# Substitutions in a nanobody against a DUF1433 protein

The target was a DUF1433 domain-containing protein from Bacillota. All structures and effects on binding described here were predicted by computer, not measured in a laboratory.

Target sequence: MNTNSDNYDEGTIKKAKETVESYIRNNYQNIKAVEFEDGDFSSPMGGLMIEGTVNGKAGFSADIDDKTFQVGSFGEKKGFPELKEECKEKICDY

Starting nanobody: EVQLVESGGGLVQPGGSLTLSCAASGFSIVYYDMAWYRQAPGKKRELVAGINIRGFTRYMDSVKGRFTISRDNAKNSVYLQMNSLRAEDTAVYYCAAGYFFLGGFDGSDNYWGQGTLVTVSS

The predicted pose of the binder on its target:
């Protein structure tokens, strides 16, 4: 049977993407667009991994708890927008 | 300058306990996964425990139930409480900051401490 697809159903992936977009928009400045990559959504720590870009150019990766749908880790690639001032010392609600 | 400084290592008898501390300076740990690794002589470095930015933890199987990782973002510090220590826990323990819960994020952005020696011996 197929081994590299359908580790997560489409509804779970959609909710994870919505969570990541909310995290980004609530914590970072100047977010004009968030785009997601399709692929294997497996995280090495057993969660759901969502990757993408903001504003057409700056990459990110996020680890999402697939039961609570909370962001567990978030990696910014070069050129990612800056955190909102109020979010620099504490993760803002999303 | 960015630093992670471990403390709390030492000599302890089997069944004993130690608390390792890791103080970060020059950056905020709020947006980093934090982890403890260890390396015994002749072995490769292995992940002992990790804690992500939300506070979820992961442990290697042999330490689960005996070790507890925690983070205190207000003190910019990470801890490893080690209970029921065994001879096989003898190693140099390293604190690390990075993206350990994200695949494909390699160590160019990781920060490592100098290590603290834990010896478990009769």
């Amino acid at each position: 049977m197929n081994t590299n697809s359908d580790n997560y159903d489409e509804g779970t992936i959609k909710k994870a993407k919505e969570t990541v977009e909310s995290y980004i928009r609530n914590n970072y400045q100047n977010i004009k667009a968030v785009e997601f990559e399709d692929g294997d959504f497996s995280s090495p720590m057993g969660g759901l991994m969502i990757e993408g870009t903001v504003n057409g150019k700056a990459g990110f990766s996020a680890d999402i708890d697939d039961k609570t749908f909370q962001v567990g880790s978030f990696g910014e690639k070069k050129g990612f927008p800056e955190l909102k001032e109020e979010c620099k010392e504490k993760i803002c609600d999303y | 300058e960015v630093q992670l400084v471990e403390s709390g290592g030492g000599l302890v008898q089997p069944g004993g306990s130690l608390t390792l501390s890791c103080a970060a300076s020059g950056f905020s740990i709020v947006y980093y996964d934090m982890a403890w690794y260890r390396q015994a002589p002749g072995k490769k470095r292995e992940l002992v425990a990790g804690i992500n930015i939300r506070g979820f933890t992961r442990y290697m199987d042999s330490v689960k139930g005996r070790f507890t990782i925690s983070r205190d973002n207000a003190k910019n510090s990470v801890y490893l409480q080690m209970n029921s220590l065994r001879a096989e826990d003898t190693a140099v323990y390293y604190c690390a900051a990075g993206y350990f819960f994200l695949g494909g994020f390699d160590g160019s952005d990781n920060y490592w401490g100098q290590g603290t020696l834990v010896t478990v011996s009769s």

Numbering runs sequentially along each chain rather than following an antibody scheme.

The starting design used all three binding loops. In CDR1, Val30 and Tyr31 sat around the target's Ile91, while Asp33 hydrogen-bonded to target Ser73. CDR2 gathered around target Gly72, part of a strand. CDR3 covered the target's strand residues Ser61 to Asp63 and Ser73 to Gly75, and reached its loop residue Met45.

## I53V

Ile53 in CDR2 lay against target Gly72, Ser73 and Ile91, sharing a backbone hydrogen bond with Gly72. With valine, predicted affinity decreased. The design could not be placed reliably, but the missing methyl group may have loosened the packing.

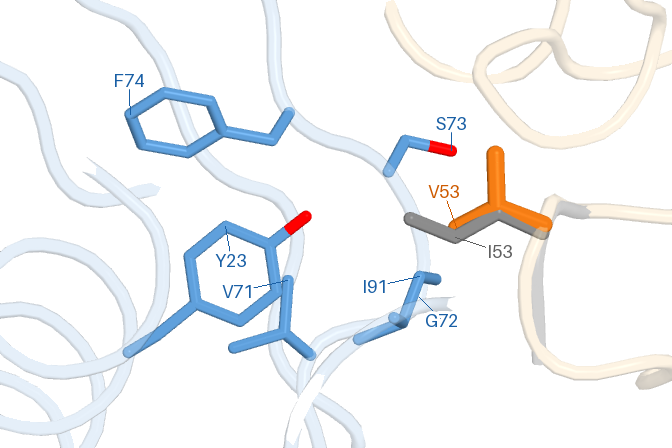
I53V overlaid on the earlier pose, with the old side chain gray, the new one orange, and target residues including Gly72, Ser73 and Ile91 blue. In every panel, a dashed line is a polar contact in that particular model; the text goes by what most predictions agree on, which may be fewer bonds.

## L102N

Leu102 in CDR3 spanned target Ser61, Ala62, Asp63, Ser73 and Phe74. The asparagine design was predicted to bind worse than the start. Its pose was uncertain; a polar amide probably pays more than leucine to shed water against these strands.

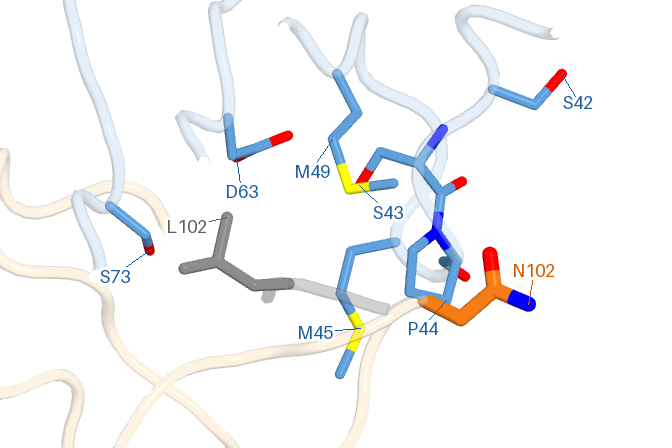
L102N overlaid on the earlier pose, near target Met49, Asp63 and Ser73.

## F56R

Arginine replaced CDR2's Phe56, which had rested against target Asp65. Predicted affinity increased, making this the running best. Arg56 contacted target Met45 and hydrogen-bonded to its backbone. A flexible hydrogen-bond donor plausibly suited this spot better than an aromatic ring beside a carboxylate.

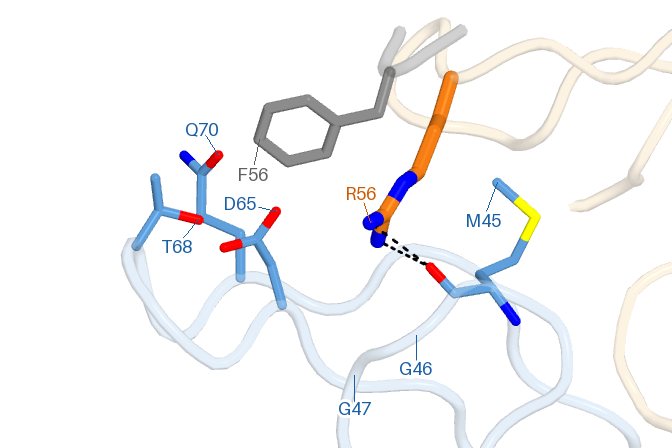
F56R with target Met45, Gly46 and Asp65.

## N52S

Asn52 in CDR2 touched target Gly72 and hydrogen-bonded to its backbone. Substituting serine in the F56R design sharply decreased predicted affinity. No dependable pose emerged, though serine may be too short to make the same bond.

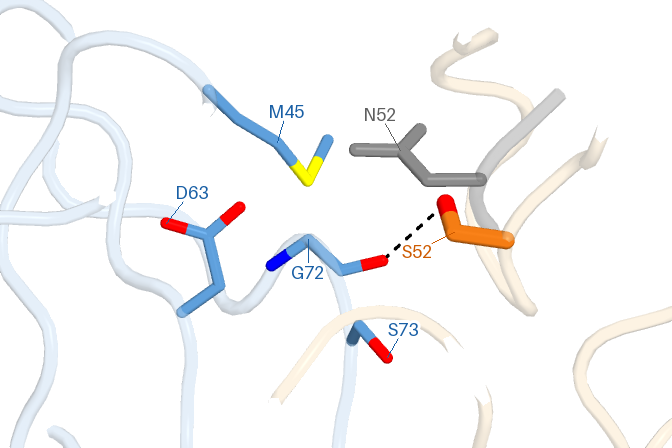
N52S with target Gly72 and Ser73.

## F101L

CDR3's Phe101, which leaned on target Met45, became leucine. This design was predicted to bind far worse than the running best, and its placement was unresolved. Methionine often packs well against aromatic faces, which leucine lacks, so the ring may have mattered.

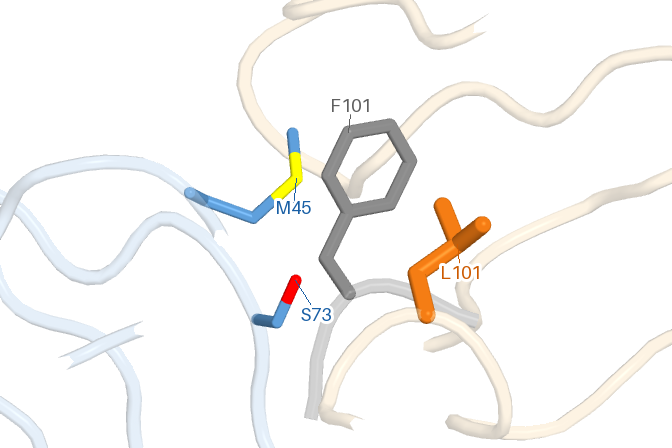
F101L with target Met45 and Ser73.

## S28H

Ser28 in CDR1 only grazed target Lys88 and Glu89. Histidine left predicted affinity about the same and was not kept. His28 made fuller contact with both, but the binder's Leu102 lost contact with target Phe74, perhaps offsetting any gain.

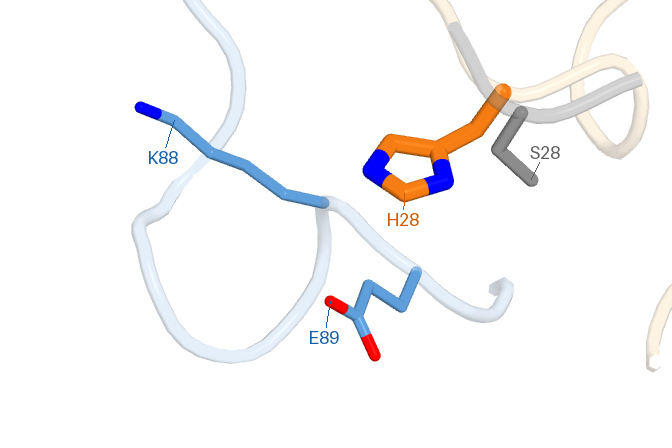
S28H with target Lys88 and Glu89.

## D33E

The binder's Asp33, hydrogen-bonded to target Ser73, was lengthened to glutamate. Predicted affinity fell steeply, and no trustworthy pose remained. Because the charge was preserved, the likely problem was an extra methylene group displacing the carboxylate.

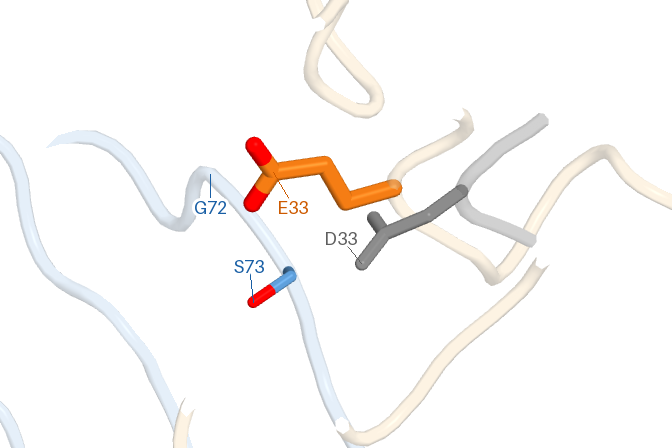
D33E with target Gly72 and Ser73.

## I53F

In the running best, Ile53 nestled among target Val71, Gly72, Ser73 and Ile91, retaining its backbone bond. With phenylalanine, the nanobody was predicted to bind worse. Its geometry was uncertain, but losses with both smaller and larger side chains suggested a space fitted to isoleucine.

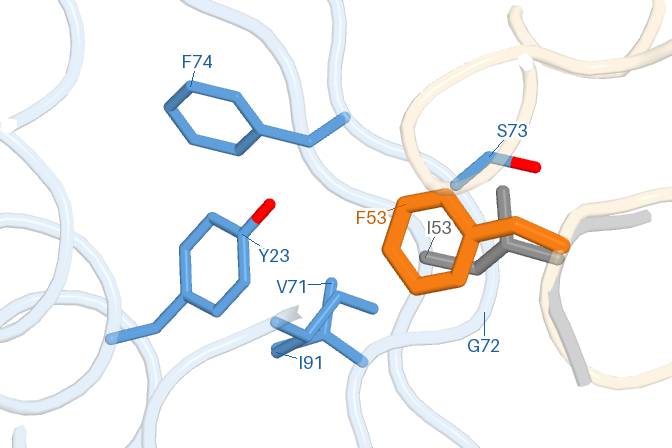
I53F with target Val71, Gly72, Ser73 and Ile91.

## N52R

Arginine took the place of the binder's Asn52, the partner of target Gly72's backbone. A large decrease in predicted affinity followed. The design had no convincing placement; a long, charged side chain may not fit so close to the strand.

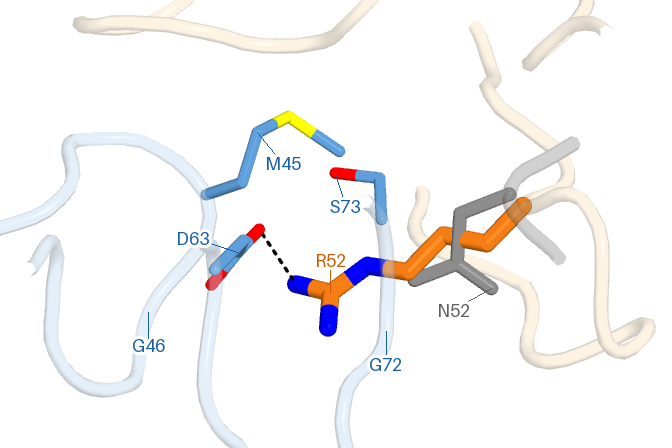
N52R with target Met45, Asp63 and Gly72.

## N52W

Tryptophan was also substituted for the binder's Asn52 against target Gly72. The design was predicted to bind much worse. Its contacts could not be established, but the rigid indole could have crowded the strand and disrupted the hydrogen bond.

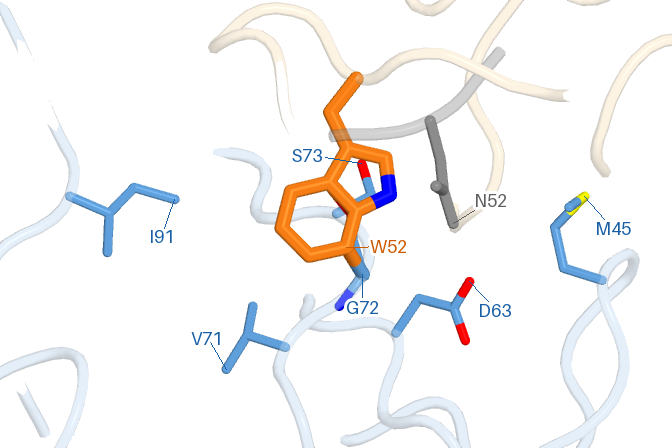
N52W with target Val71, Gly72 and Ser73.

## Y31H

In the running best, CDR1's Tyr31 touched target Leu83, Cys87 and Ile91, and hydrogen-bonded to target Asn27 and the backbones of Cys87 and Lys90. Histidine greatly increased predicted affinity, and F56R+Y31H became the running best.

His31 kept those backbone bonds and the packing against Leu83 and Ile91, but bonded to target Tyr23 instead of Asn27. Elsewhere, the binder's Ser28 and Val30 gained contact with target Glu89, and its Arg54 with target Val71. The smaller ring, whose nitrogens can donate or accept hydrogen bonds, may have let CDR1 settle closer.

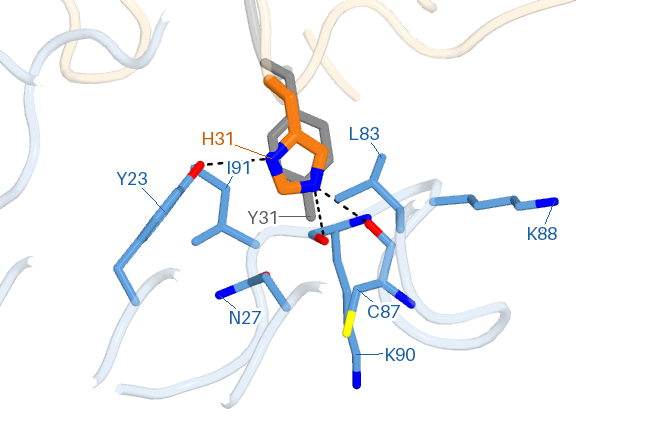
Y31H with target Tyr23, Asn27, Leu83, Cys87, Lys90 and Ile91.

## N52Y

The binder's Asn52, still bonded to target Gly72, was changed to tyrosine. Predicted affinity dropped far below that of F56R+Y31H, with no reliable pose. Together with the serine, arginine and tryptophan designs, this suggested that both the size and the bonding geometry of asparagine mattered.

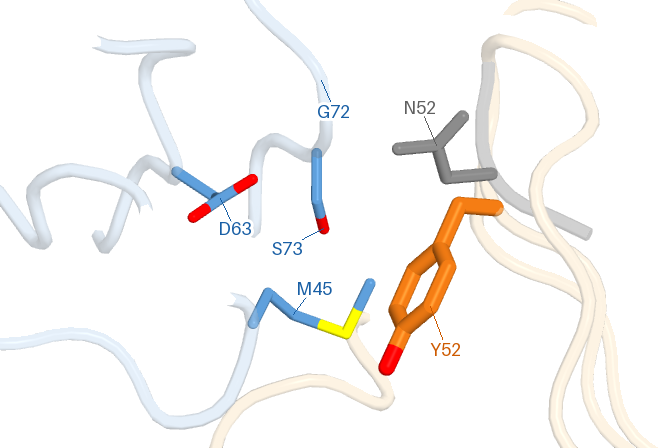
N52Y with target Asp63, Gly72 and Ser73.

## R58K

Arg58 in CDR2 lay alongside target Met45. The lysine design was predicted to bind about equally well, and arginine stayed. Lys58 preserved the contact, probably because either side chain offers a long hydrocarbon stem.

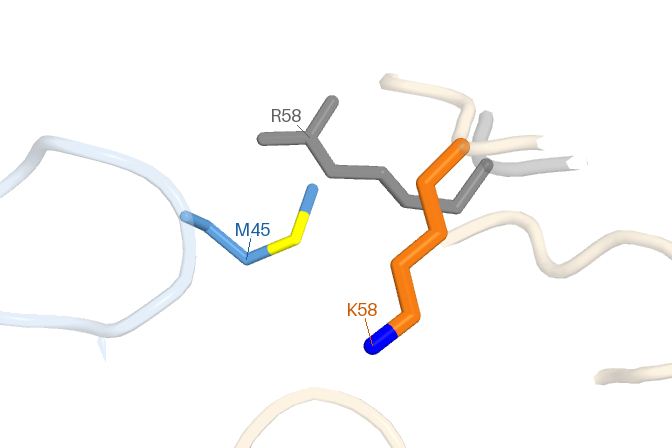
R58K with target Met45.

## V30L

CDR1's Val30, now resting on target Glu89 and Lys90, became leucine. Predicted affinity decreased sharply. Leu30 touched the same residues, but the binder's Ser28 lost target Glu89, and its Asn52 lost the bond to target Gly72. The added bulk may have shifted the nanobody enough to disturb a neighboring loop.

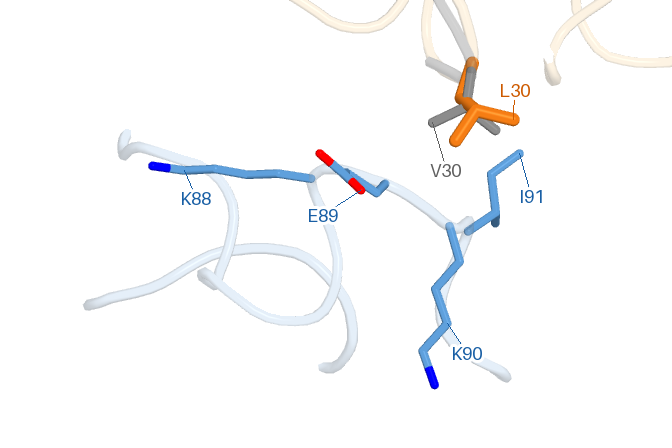
V30L with target Glu89, Lys90 and Ile91.

## G103P

Gly103 in CDR3 made only glancing contact with target Pro44 and Met49. With proline, the design was predicted to bind better, so F56R+Y31H+G103P was carried forward. Pro103 packed against both target residues. Its ring likely supplied nonpolar surface that glycine lacked, and may also have stiffened the loop.

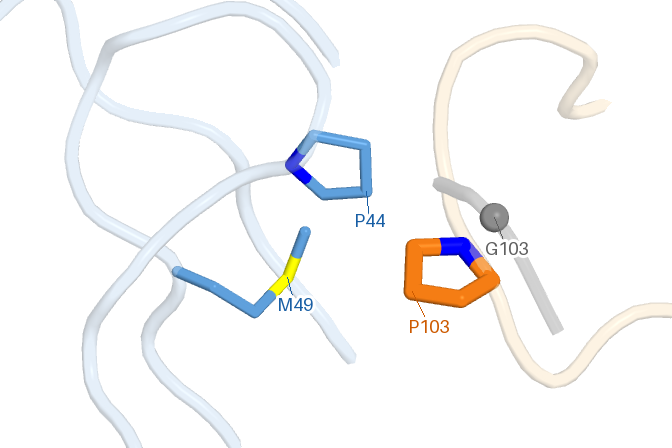
G103P with target Pro44 and Met49.

## R58K alongside G103P

Lysine again replaced the binder's Arg58 beside target Met45, this time with Pro103 present. Predicted affinity was essentially unchanged, and the running best stood. Lys58 held the Met45 contact, while the binder's Phe105 picked up target Ser61 without evident benefit. The two basic residues seemed interchangeable here.

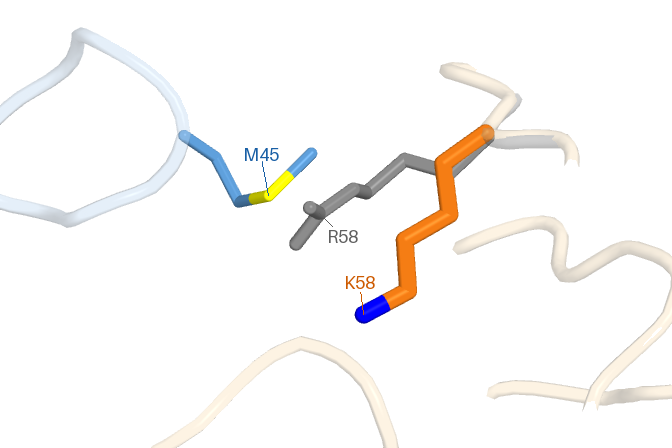
R58K beside target Met45.

## H31I

The binder's His31 hydrogen-bonded to target Tyr23 and the backbones of Cys87 and Lys90, while touching Leu83 and Ile91. Isoleucine produced a large decrease in predicted affinity. Ile31 retained only the Leu83 contact. Its side chain cannot form hydrogen bonds, unlike tyrosine or histidine, which probably explains the loss.

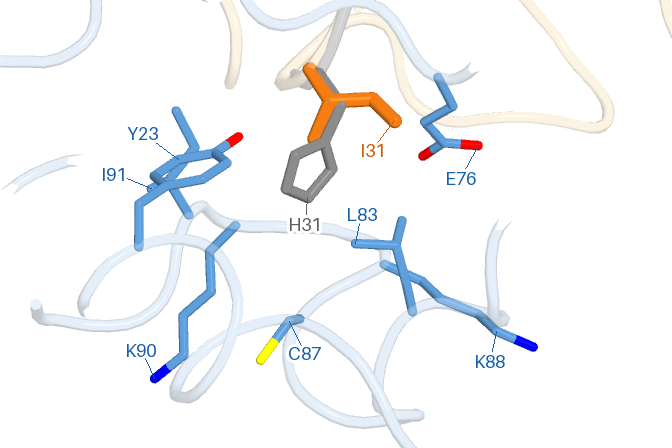
H31I with target Tyr23, Leu83, Cys87, Lys90 and Ile91.

## F56R+Y31H+G103P

The best design overall carried F56R+Y31H+G103P. It was predicted to bind far better than the start, and its interface was modelled with confidence.

Final sequence: EVQLVESGGGLVQPGGSLTLSCAASGFSIVHYDMAWYRQAPGKKRELVAGINIRGRTRYMDSVKGRFTISRDNAKNSVYLQMNSLRAEDTAVYYCAAGYFFLPGFDGSDNYWGQGTLVTVSS

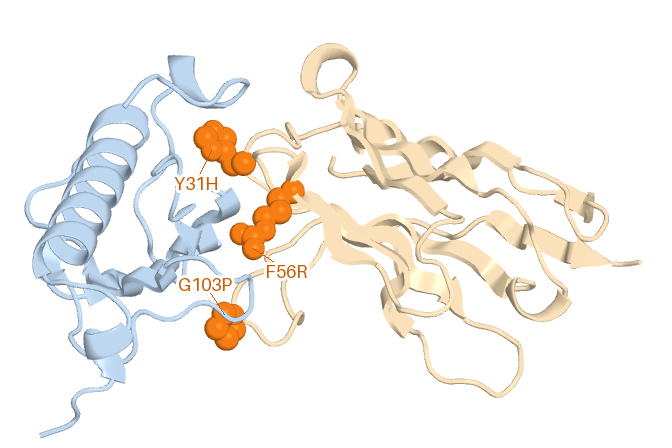
The final complex, with the target pale blue, the binder pale orange, and the side chains changed by F56R+Y31H+G103P as orange spheres.

## What this target wants from a binder

The predictions favored closely fitted residues along the target's Gly72 and Ser73: on the binder, a short carboxylate at Asp33, a small amide at Asn52 and a branched hydrophobe at Ile53. In CDR1, they favored compact Val30 and a small hydrogen-bonding ring at His31, linking target Tyr23 with the backbones of Cys87 and Lys90.

Around the target's Pro44, Met45 and Met49, the preferred binder residues were aromatic Phe101, nonpolar Leu102 and Pro103, and Arg56 as a donor to the backbone. Binder position 28 tolerated serine or histidine, and position 58 arginine or lysine.

The predictions argued against resizing binder residues 30, 33, 52 or 53, removing the ring at 101, making 102 polar, or giving up hydrogen bonding at 31. Even substitutions as conservative as D33E and V30L carried a large predicted cost.